A binder for this site on arsenate reductase (Glutaredoxin) from a Marinimicrobia bacterium faces a mixed surface: a patch of isoleucine, leucine and tyrosine, bordered by acids, lysines and asparagines. Burying the greasy middle is favorable, but any polar group that loses its water along the way needs a new partner.

The target sequence is: MRILEDLNIDYEVINYLKDPPSIDDLKIISKKLNLRPKQFIRKGEKDFLNNSINCFIDDDTKLFELMNMYPKIIERPIILINEKGCIGRPPENIYKII

The starting binder is an antibody Fv: VH: QVQLVQSGAEVKKPGSSVKVSCKASGGTFSSFSYSWVRQAPGQGLEWMGSINIKKGTTNYAQKFQGRVTITADESTSTAYMELSSLRSEDTAVYYCARADPLVPDHWGQGTLVTVSS VL: DIQMTQSPSSVSASVGDRVTITCRASQGIDRLLNWYQQKPGKAPKLLIYAASFLQSGVPSRFSGSGSGTDFTLTISSLQPEDFATYYCQQFYKLTTFGQGTKVEIK

Co-folded model of the target and the binder:
């Protein structure tokens, strides 16, 4: 994030587990990332495995519901700038949205 | 779709001022930065300055500091560049460009400003 | 002011040639450099941003590399529509353009 601060860019970091994003929030995040939910889901998470979420991997609507229910399966950190976003891992991804 | 439409060509006398407009459509006007870049005939691109509308901040190239003023009108989704104390060397095509937030990815069609006696 | 120096000033090339253009910054600019293509009478078109990312809709024969002070734009196999002038632009501190490189038909 140092480069964003050095360039005086306002950004938002989505890394909340205590207030899960709403399904509508997740759809906005998906649009800003330009990624389907299967592309920003943490498949190694306990909740992903224990709830057999891989069975729904191609069902975007279902994945948004499951991400809302099990927020730990959402990839993090997610960084948003205006109408764009990226997954902040690796950190160099931030350069894609400046 | 994003579109930047600039005002028409102008012929100006030395010592006068010119104000070029850049009307943006598509997207939320205030979410972006707008830059002005000029190009004299047969010459390269020269950055003049920019405005970040959300922050209300402007930056100018040192060469133009004191002669250029960049403004925006959110109600008409229009950015403006005014260059004063015109000289013949200011004859150029003036472009506006939109950035989100810093990398310009949309450009206006250009406005020819001719400064002659 | 950060000065941006392009090399060469012009290149004469044939369709199918590999063309390499360099840009050098007077101080380190991280990877905060863009490449543009400009054809006569037209606005510049963004090709590469942040040194190496290809802008949407730009053919994959264009690529960029570098960080710090030395940057390269490569056209792997020159096409008829690629004859144009190319500019680098730093955006690390304010912004400045390189002086341009004209790619001409041989």
């Amino acid at each position: 994030m140092r480069i964003l601060e050095d360039l005086n860019i306002d950004y938002e970091v989505i890394n909340y587990l205590k207030d899960p994003p709403s399904i509508d929030d997740l759809k906005i995040i998906s649009k800003k990332l330009n990624l389907r939910p299967k592309q920003f889901i943490r498949k190694g998470e306990k909740d992903f495995l224990n709830n057999s979420i891989n069975c729904f991997i191609d069902d975007d609507t279902k994945l948004f519901e499951l991400m809302n229910m099990y927020p730990k399966i959402i990839e993090r950190p997610i960084i948003l700038i205006n109408e764009k976003g990226c997954i902040g891992r690796p950190p160099e991804n931030i350069y894609k949205i400046i | 779709q994003v579109q930047l439409v600039q005002s028409g060509a102008e012929v100006k006398k030395p010592g006068s001022s010119v104000k070029v407009s850049c009307k943006a459509s598509g997207g939320t006007f205030s979410s972006f930065s707008y830059s002005w870049v000029r190009q004299a005939p047969g010459q390269g691109l020269e950055w003049m300055g920019s405005i970040n509308i959300k922050k209300g901040t402007t930056n100018y190239a040192q060469k133009f500091q004191g002669r250029v003023t960049i403004t925006a009108d959110e109600s008409t989704s229009t950015a403006y560049m005014e260059l004063s104390s015109l000289r013949s060397e200011d004859t150029a095509v003036y472009y506006c460009a939109r950035a989100d937030p810093l990398v310009p990815d949309h450009w206006g069609q250009g406005t020819l400003v001719t400064v002659s006696s | 002011d950060i000065q941006m120096t392009q090399s060469p000033s012009s290149v004469s090339a044939s369709v199918g040639d590999r063309v390499t253009i360099t840009c050098r910054a007077s101080q380190g600019i991280d990877r905060l450099l863009n490449w543009y293509q400009q054809k006569p009478g037209k606005a510049p078109k963004l090709l590469i941003y942040a040194a190496s990312f290809l802008q949407s809709g730009v053919p994959s024969r264009f690529s960029g590399s570098g960080s710090g002070t030395d940057f390269t734009l490569t056209i792997s196999s020159l096409q008829p529509e690629d004859f144009a002038t190319y500019y680098c632009q730093q955006f690390y501190k304010l912004t400045t353009f390189g002086q341009g490189t004209k790619v001409e038909i041989k």

Residues are numbered sequentially along each chain, not by an antibody scheme. All structures and binding outcomes here are computer predictions, not measurements.

In the starting model, CDR-H3 lies across the hydrophobic patch, with heavy P101, L102 and V103 together covering target L7, I9, I81 and I98. Heavy S31, K54 and D100 hydrogen-bond to target N82, and heavy K55 forms a salt bridge with target D10. The light chain gathers around target Y95 and K96 and also reaches target L7 and I98. Each variant is made from, and compared with, the best design so far, called the working design.

## Variant 1: isoleucine at heavy 100

With heavy D100->I, the modelled interface deteriorates sharply. The aspartate, in CDR-H3, hydrogen-bonds to target N82 and lies against target K84, with which it shares a hydrogen bond involving the backbone. The variant has no reliable predicted pose, so its contacts are unknown. A branched hydrocarbon probably fits poorly among these polar groups. The starting design is retained.

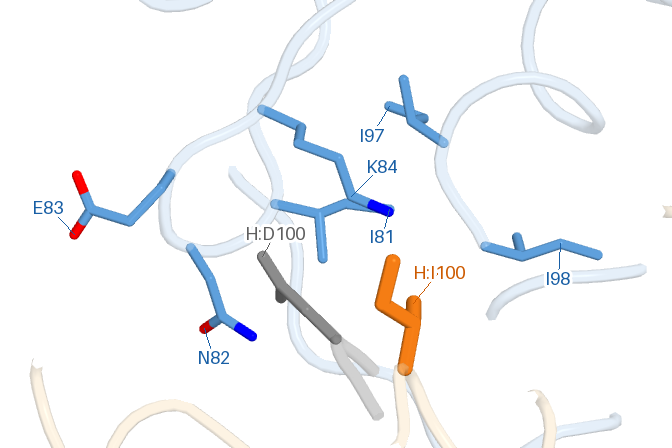
Heavy D100->I is laid onto the earlier pose near target N82, K84 and I98, with the old side chain gray, the new one orange and target residues blue. Each close-up shows one of several predicted models, with close polar atoms joined by dashes; only those that persist from model to model count as bonds in the text.

## Variant 2: across the heavy loops

Heavy S31->N/I53->P/A99->G changes each heavy CDR, and the modelled interface improves. Heavy N31 keeps the backbone hydrogen bond to target N82 and now also rests against that residue. Heavy positions 53 and 99 make no steady target contact before or after, so any effect of theirs may come through loop shape. Elsewhere, light A50 meets target Y95, while heavy D100 gives up its hydrogen bond to target N82. No single substitution can take the credit, and all three enter the working design.

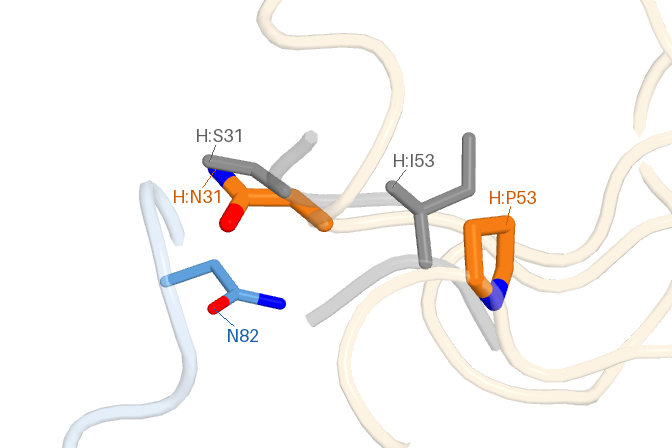
Heavy S31->N/I53->P is shown with target N82.

## Variant 3: light-chain aromatics

The next variant is light Y49->G/F53->W/F91->Y, and the modelled interface deteriorates severely. In the working design, framework residue light Y49 lies against target K96 and hydrogen-bonds to its backbone. Light F53 in CDR-L2 covers target Y95 and K96, and light F91 in CDR-L3 touches target I98. Afterwards the binder cannot be placed with confidence. Removing one ring, enlarging another and adding a hydroxyl beside an isoleucine could each do harm, and none is kept.

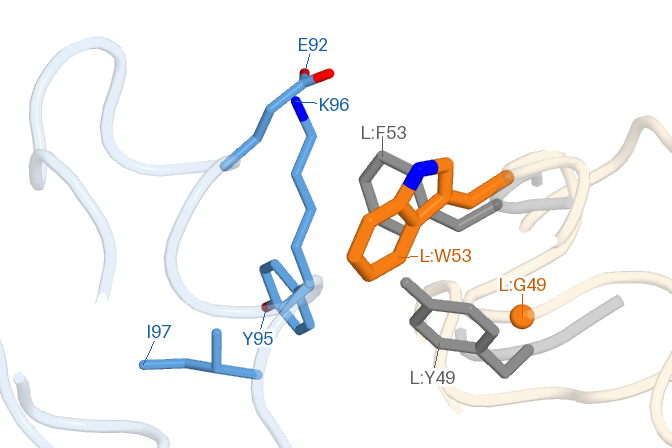
Light Y49->G/F53->W is overlaid on the earlier pose beside target E92, Y95, K96 and I97.

## Variant 4: valine at light 53

Light F53->V alone makes the modelled interface deteriorate sharply. Phenylalanine spans target Y95 and K96, whereas the valine variant yields no dependable pose. A flat ring can lie against both a tyrosine and the hydrocarbon stem of a lysine. Valine is also hydrophobic, but probably lacks the reach. Light F53 stays.

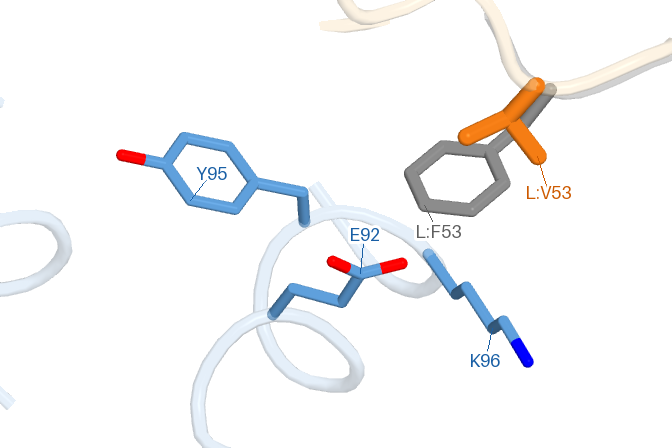
Light F53->V is placed on the earlier pose next to target E92, Y95 and K96.

## Variant 5: tyrosine at heavy 100

Under heavy D100->Y, the modelled interface deteriorates greatly. The aspartate still has its contact and backbone hydrogen bond with target K84, while tyrosine gives no trustworthy arrangement. Tyrosine can form hydrogen bonds, but like isoleucine it is bulkier and uncharged, which suggests that this position prefers something small and acidic. The working design is unchanged.

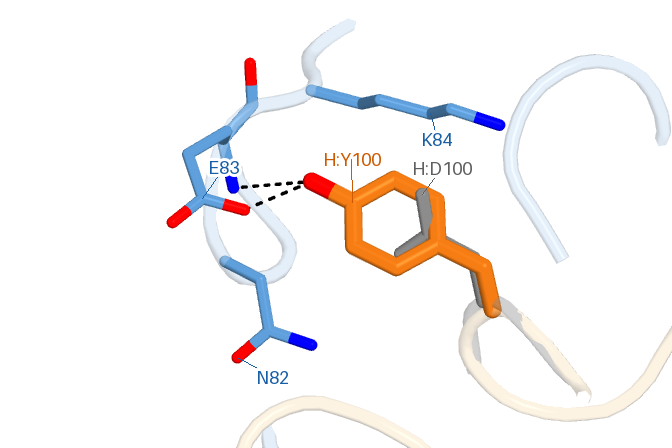
Heavy D100->Y appears with target N82, E83 and K84.

## Variant 6: CDR-H3 and CDR-L2

Combining heavy P101->A/L102->G with light F53->L, this variant sees the modelled interface deteriorate steeply. Heavy P101 ordinarily nestles among target I9, I81 and I98. Heavy L102 covers target L7 and I9, and its main chain hydrogen-bonds to that of target I98. The new contacts cannot be established. Trimming both residues probably uncovers the patch and loosens the loop, although losing the ring at light 53 might be enough by itself. The set is discarded.

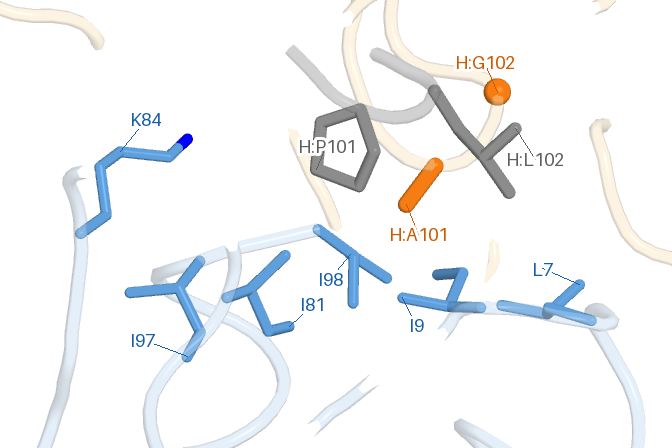
Heavy P101->A/L102->G is superimposed on the earlier pose among target L7, I9, I81 and I98.

## Variant 7: heavy 52 and 102, light 33

With heavy N52->S/L102->P and light L33->V, the modelled interface deteriorates severely, and no convincing pose emerges. Of the original residues, only heavy L102 steadily touches the target, making its replacement the natural suspect. Proline has less reach toward target L7 and I9, and it constrains a backbone that pairs with target I98. Indirect effects from the CDR-H2 and CDR-L1 substitutions remain possible. Nothing is carried forward.

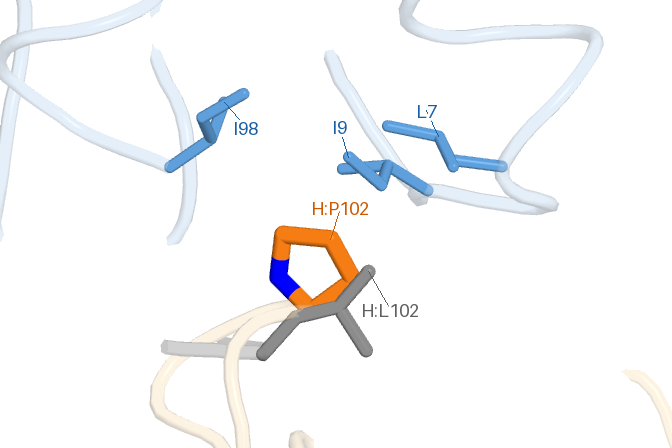
Heavy L102->P is drawn with target L7, I9 and I98.

## Variant 8: heavy 99, light 33 and 92

Heavy G99->A with light L33->V/Y92->R leaves the modelled interface about level. In CDR-L3, light Y92 only grazes target L7, whereas the arginine forms a salt bridge with target D6. The other two positions have no steady target contact in either form. Heavy N31 and D100 gain hydrogen bonds to target E83 and N82, respectively, but heavy K55 loses one to target N8 and light L32 leaves target I3. Gains and losses appear to cancel, and the working design stands.

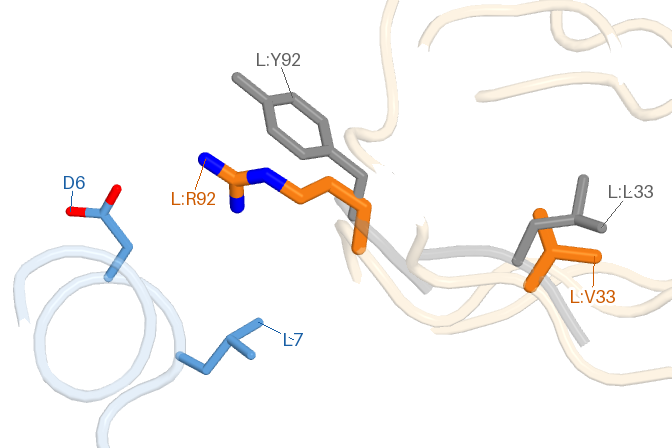
Light L33->V/Y92->R is shown with target D6 and L7.

## Variant 9: glutamate at heavy 100

After heavy D100->E, the modelled interface deteriorates sharply. The aspartate's fit against target K84 gives way to a complex too uncertain to interpret. Glutamate keeps the charge and adds just one methylene, so charge alone seems insufficient here and length probably matters too. Aspartate remains.

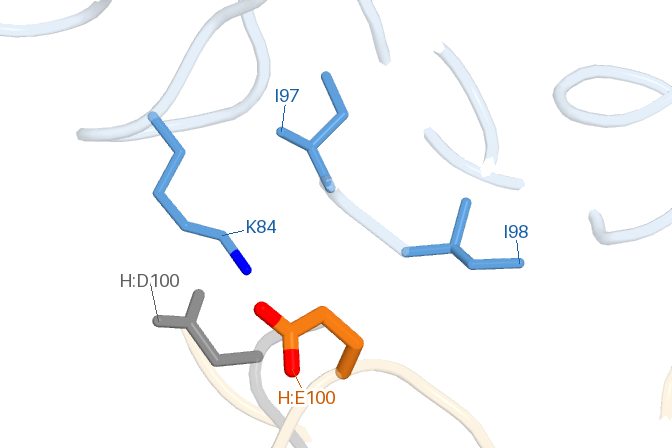
Heavy D100->E is laid onto the earlier pose near target K84, I97 and I98.

## Variant 10: arginine at light 92

When light Y92->R is made alone, the modelled interface improves. A glancing contact with target L7 is again exchanged for a salt bridge with target D6, and this apparently outweighs light D30 losing its hydrogen bond and packing with target Y95. A long, positive side chain is well suited to reaching an acid at the rim. The comparison with variant 8 suggests that one or both companion substitutions masked the benefit there. Light R92 joins the working design.

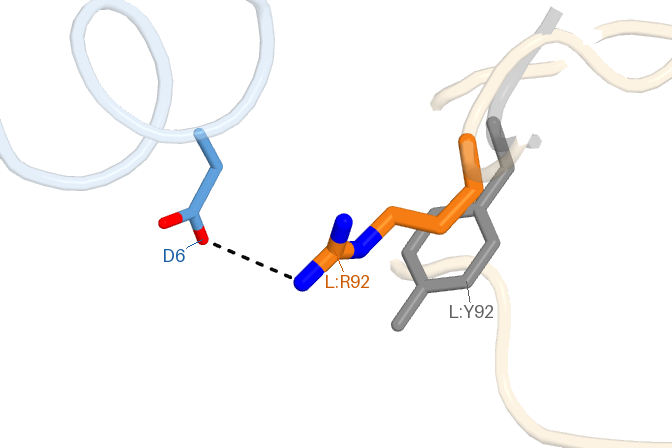
Light Y92->R is pictured with target D6.

## Variant 11: heavy 31 and 101, light 32

Heavy N31->L/P101->I together with light L32->F causes the modelled interface to deteriorate greatly. Beforehand, heavy N31 meets target N82, heavy P101 sits among the target isoleucines, and light L32 in CDR-L1 touches target I3, L7 and Y95. No reliable pose shows what replaces these contacts. The larger side chains may crowd occupied space, or leucine may be a poor neighbor for the target's amide. The variant is set aside.

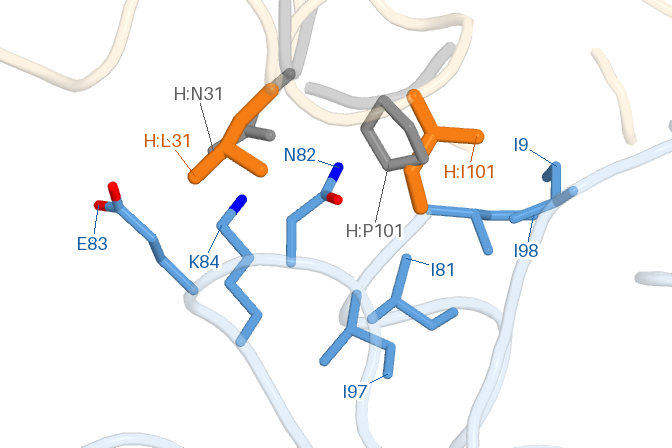
Heavy N31->L/P101->I is shown with target I9, I81, N82 and I98.

## Variant 12: aspartate at heavy 31

With heavy N31->D, the modelled interface is essentially unchanged. The similarly shaped aspartate preserves both the packing and the backbone hydrogen bond with target N82. It also brings a negative charge near target E83, with no evident net cost. Shape may count for more than charge at this CDR-H1 position. The working design keeps asparagine.

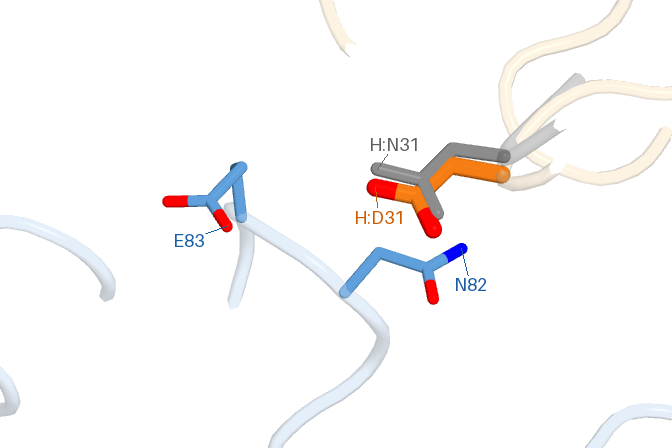
Heavy N31->D appears beside target N82 and E83.

## Variant 13: heavy 102, light 31 and 53

Heavy L102->F is paired with light R31->Y/F53->R, and the modelled interface deteriorates steeply. The substitutions alter the cover over target L7 and I9 as well as two contacts with target Y95, and the resulting pose is unresolved. Arginine at light 53 would replace a ring with a positive charge near target K96. That is a plausible cause, but so is crowding by either new aromatic. None is adopted.

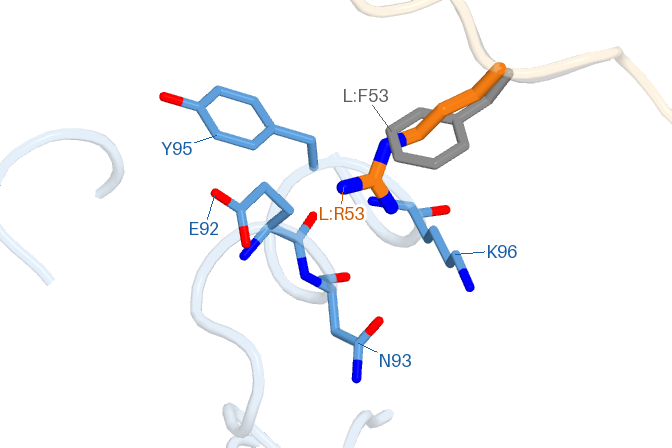
Light F53->R is overlaid on the earlier pose with target E92, N93, Y95 and K96.

## Variant 14: heavy 102, light 49 and 95

With heavy L102->I and light Y49->F/T95->W, the modelled interface improves. Heavy I102 keeps target I9 and the main-chain bond to target I98, but no longer touches target L7. Light F49 still lies on target K96, without the tyrosine's hydrogen bond. Light 95, in CDR-L3, has no steady target contact as either residue. These contacts do not explain the gain. All three substitutions pass into the working design as a group.

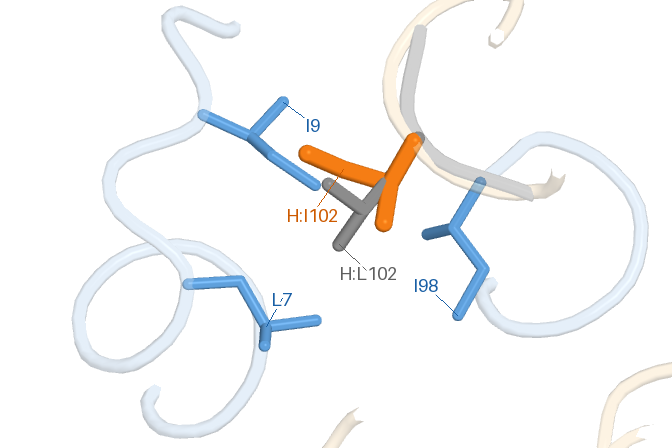
Heavy L102->I is drawn with target L7, I9 and I98.

## Variant 15: glutamate in a different background

Heavy D100->E is repeated on the updated working design, and the modelled interface deteriorates, though less than in variant 9. By now the aspartate forms a salt bridge with target K84. Glutamate keeps the backbone hydrogen bond and touches the lysine, but the salt bridge is gone, suggesting that the longer side chain misplaces its carboxylate. Heavy D100 is retained.

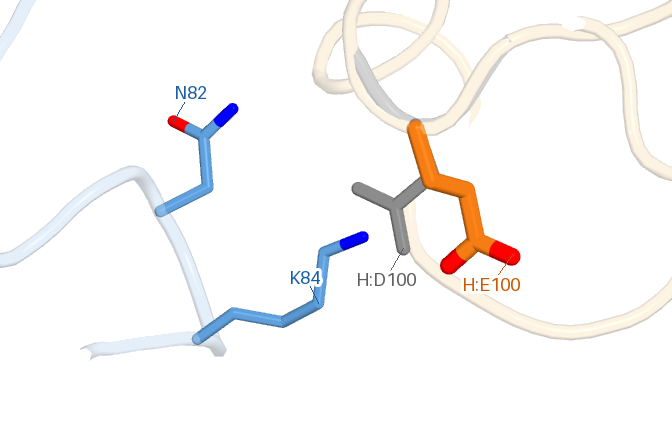
Heavy D100->E is shown next to target N82 and K84.

## Variant 16: heavy 100 and CDR-L1

For heavy D100->P with light R31->G/L32->F, the modelled interface deteriorates severely. Proline removes the acid that pairs with target K84, and glycine removes a side chain resting on target Y95. Phenylalanine adds bulk where light L32 meets target I3, L7 and Y95. The pose is uncertain and any of the three could be responsible, so the working design stays as it is.

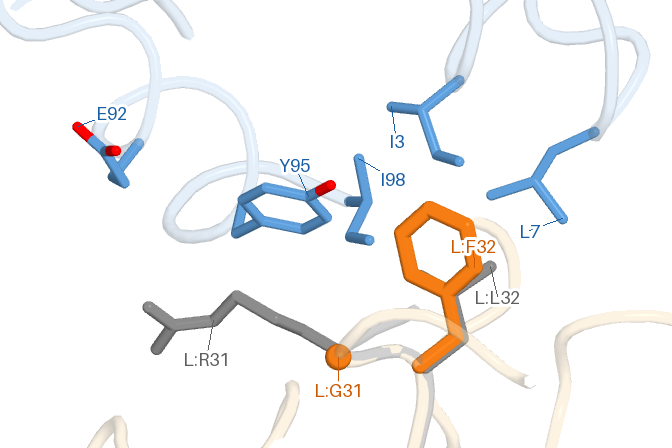
Light R31->G/L32->F is placed on the earlier pose near target I3, L7 and Y95.

## The resulting design

The best design overall is variant 14, carrying heavy S31->N/I53->P/A99->G/L102->I and light Y49->F/Y92->R/T95->W. Its modelled interface is confidently predicted and greatly improved over the start.

Its sequence is: VH: QVQLVQSGAEVKKPGSSVKVSCKASGGTFSNFSYSWVRQAPGQGLEWMGSINPKKGTTNYAQKFQGRVTITADESTSTAYMELSSLRSEDTAVYYCARGDPIVPDHWGQGTLVTVSS VL: DIQMTQSPSSVSASVGDRVTITCRASQGIDRLLNWYQQKPGKAPKLLIFAASFLQSGVPSRFSGSGSGTDFTLTISSLQPEDFATYYCQQFRKLWTFGQGTKVEIK

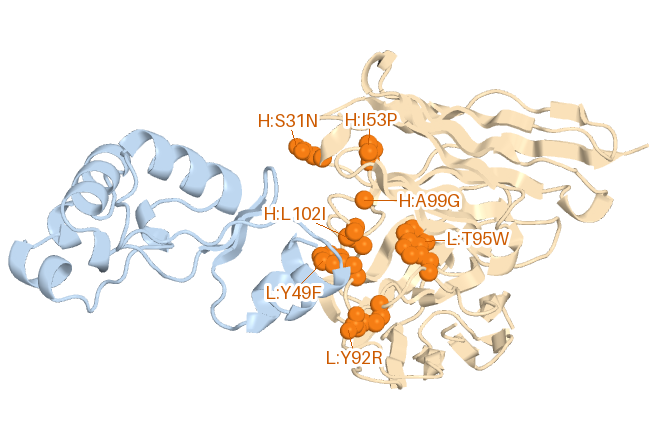
The whole final complex has the target in pale blue and the binder in pale orange, with side chains that differ from the start as orange spheres.

The predictions favor moderately sized hydrophobic residues over the center of this site. Heavy P101, I102 and V103 cover target I9, I81 and I98, and the loop's main chain hydrogen-bonds to target I98. Light L32 and F91 extend the cover to target L7. Beside target Y95 and K96, phenylalanine is favored at light 53, and light 49 accommodates either phenylalanine or tyrosine.

At the rim, the predictions favor complementary charges with suitable reach: aspartate at heavy 100 for target K84, and arginine at light 92 for target D6. Heavy 31 accepts asparagine or aspartate against target N82. Heavy K54 and K55 supply polar partners for target N82 and D10, though neither is varied.

The clearest things to avoid are a longer or bulkier residue at heavy 100, even another acid, and shrinking light 53 to valine. Replacing heavy P101, putting glycine, proline or phenylalanine at heavy 102, and enlarging light L32 also look unfavorable for predicted binding, but that evidence comes only from combined substitutions.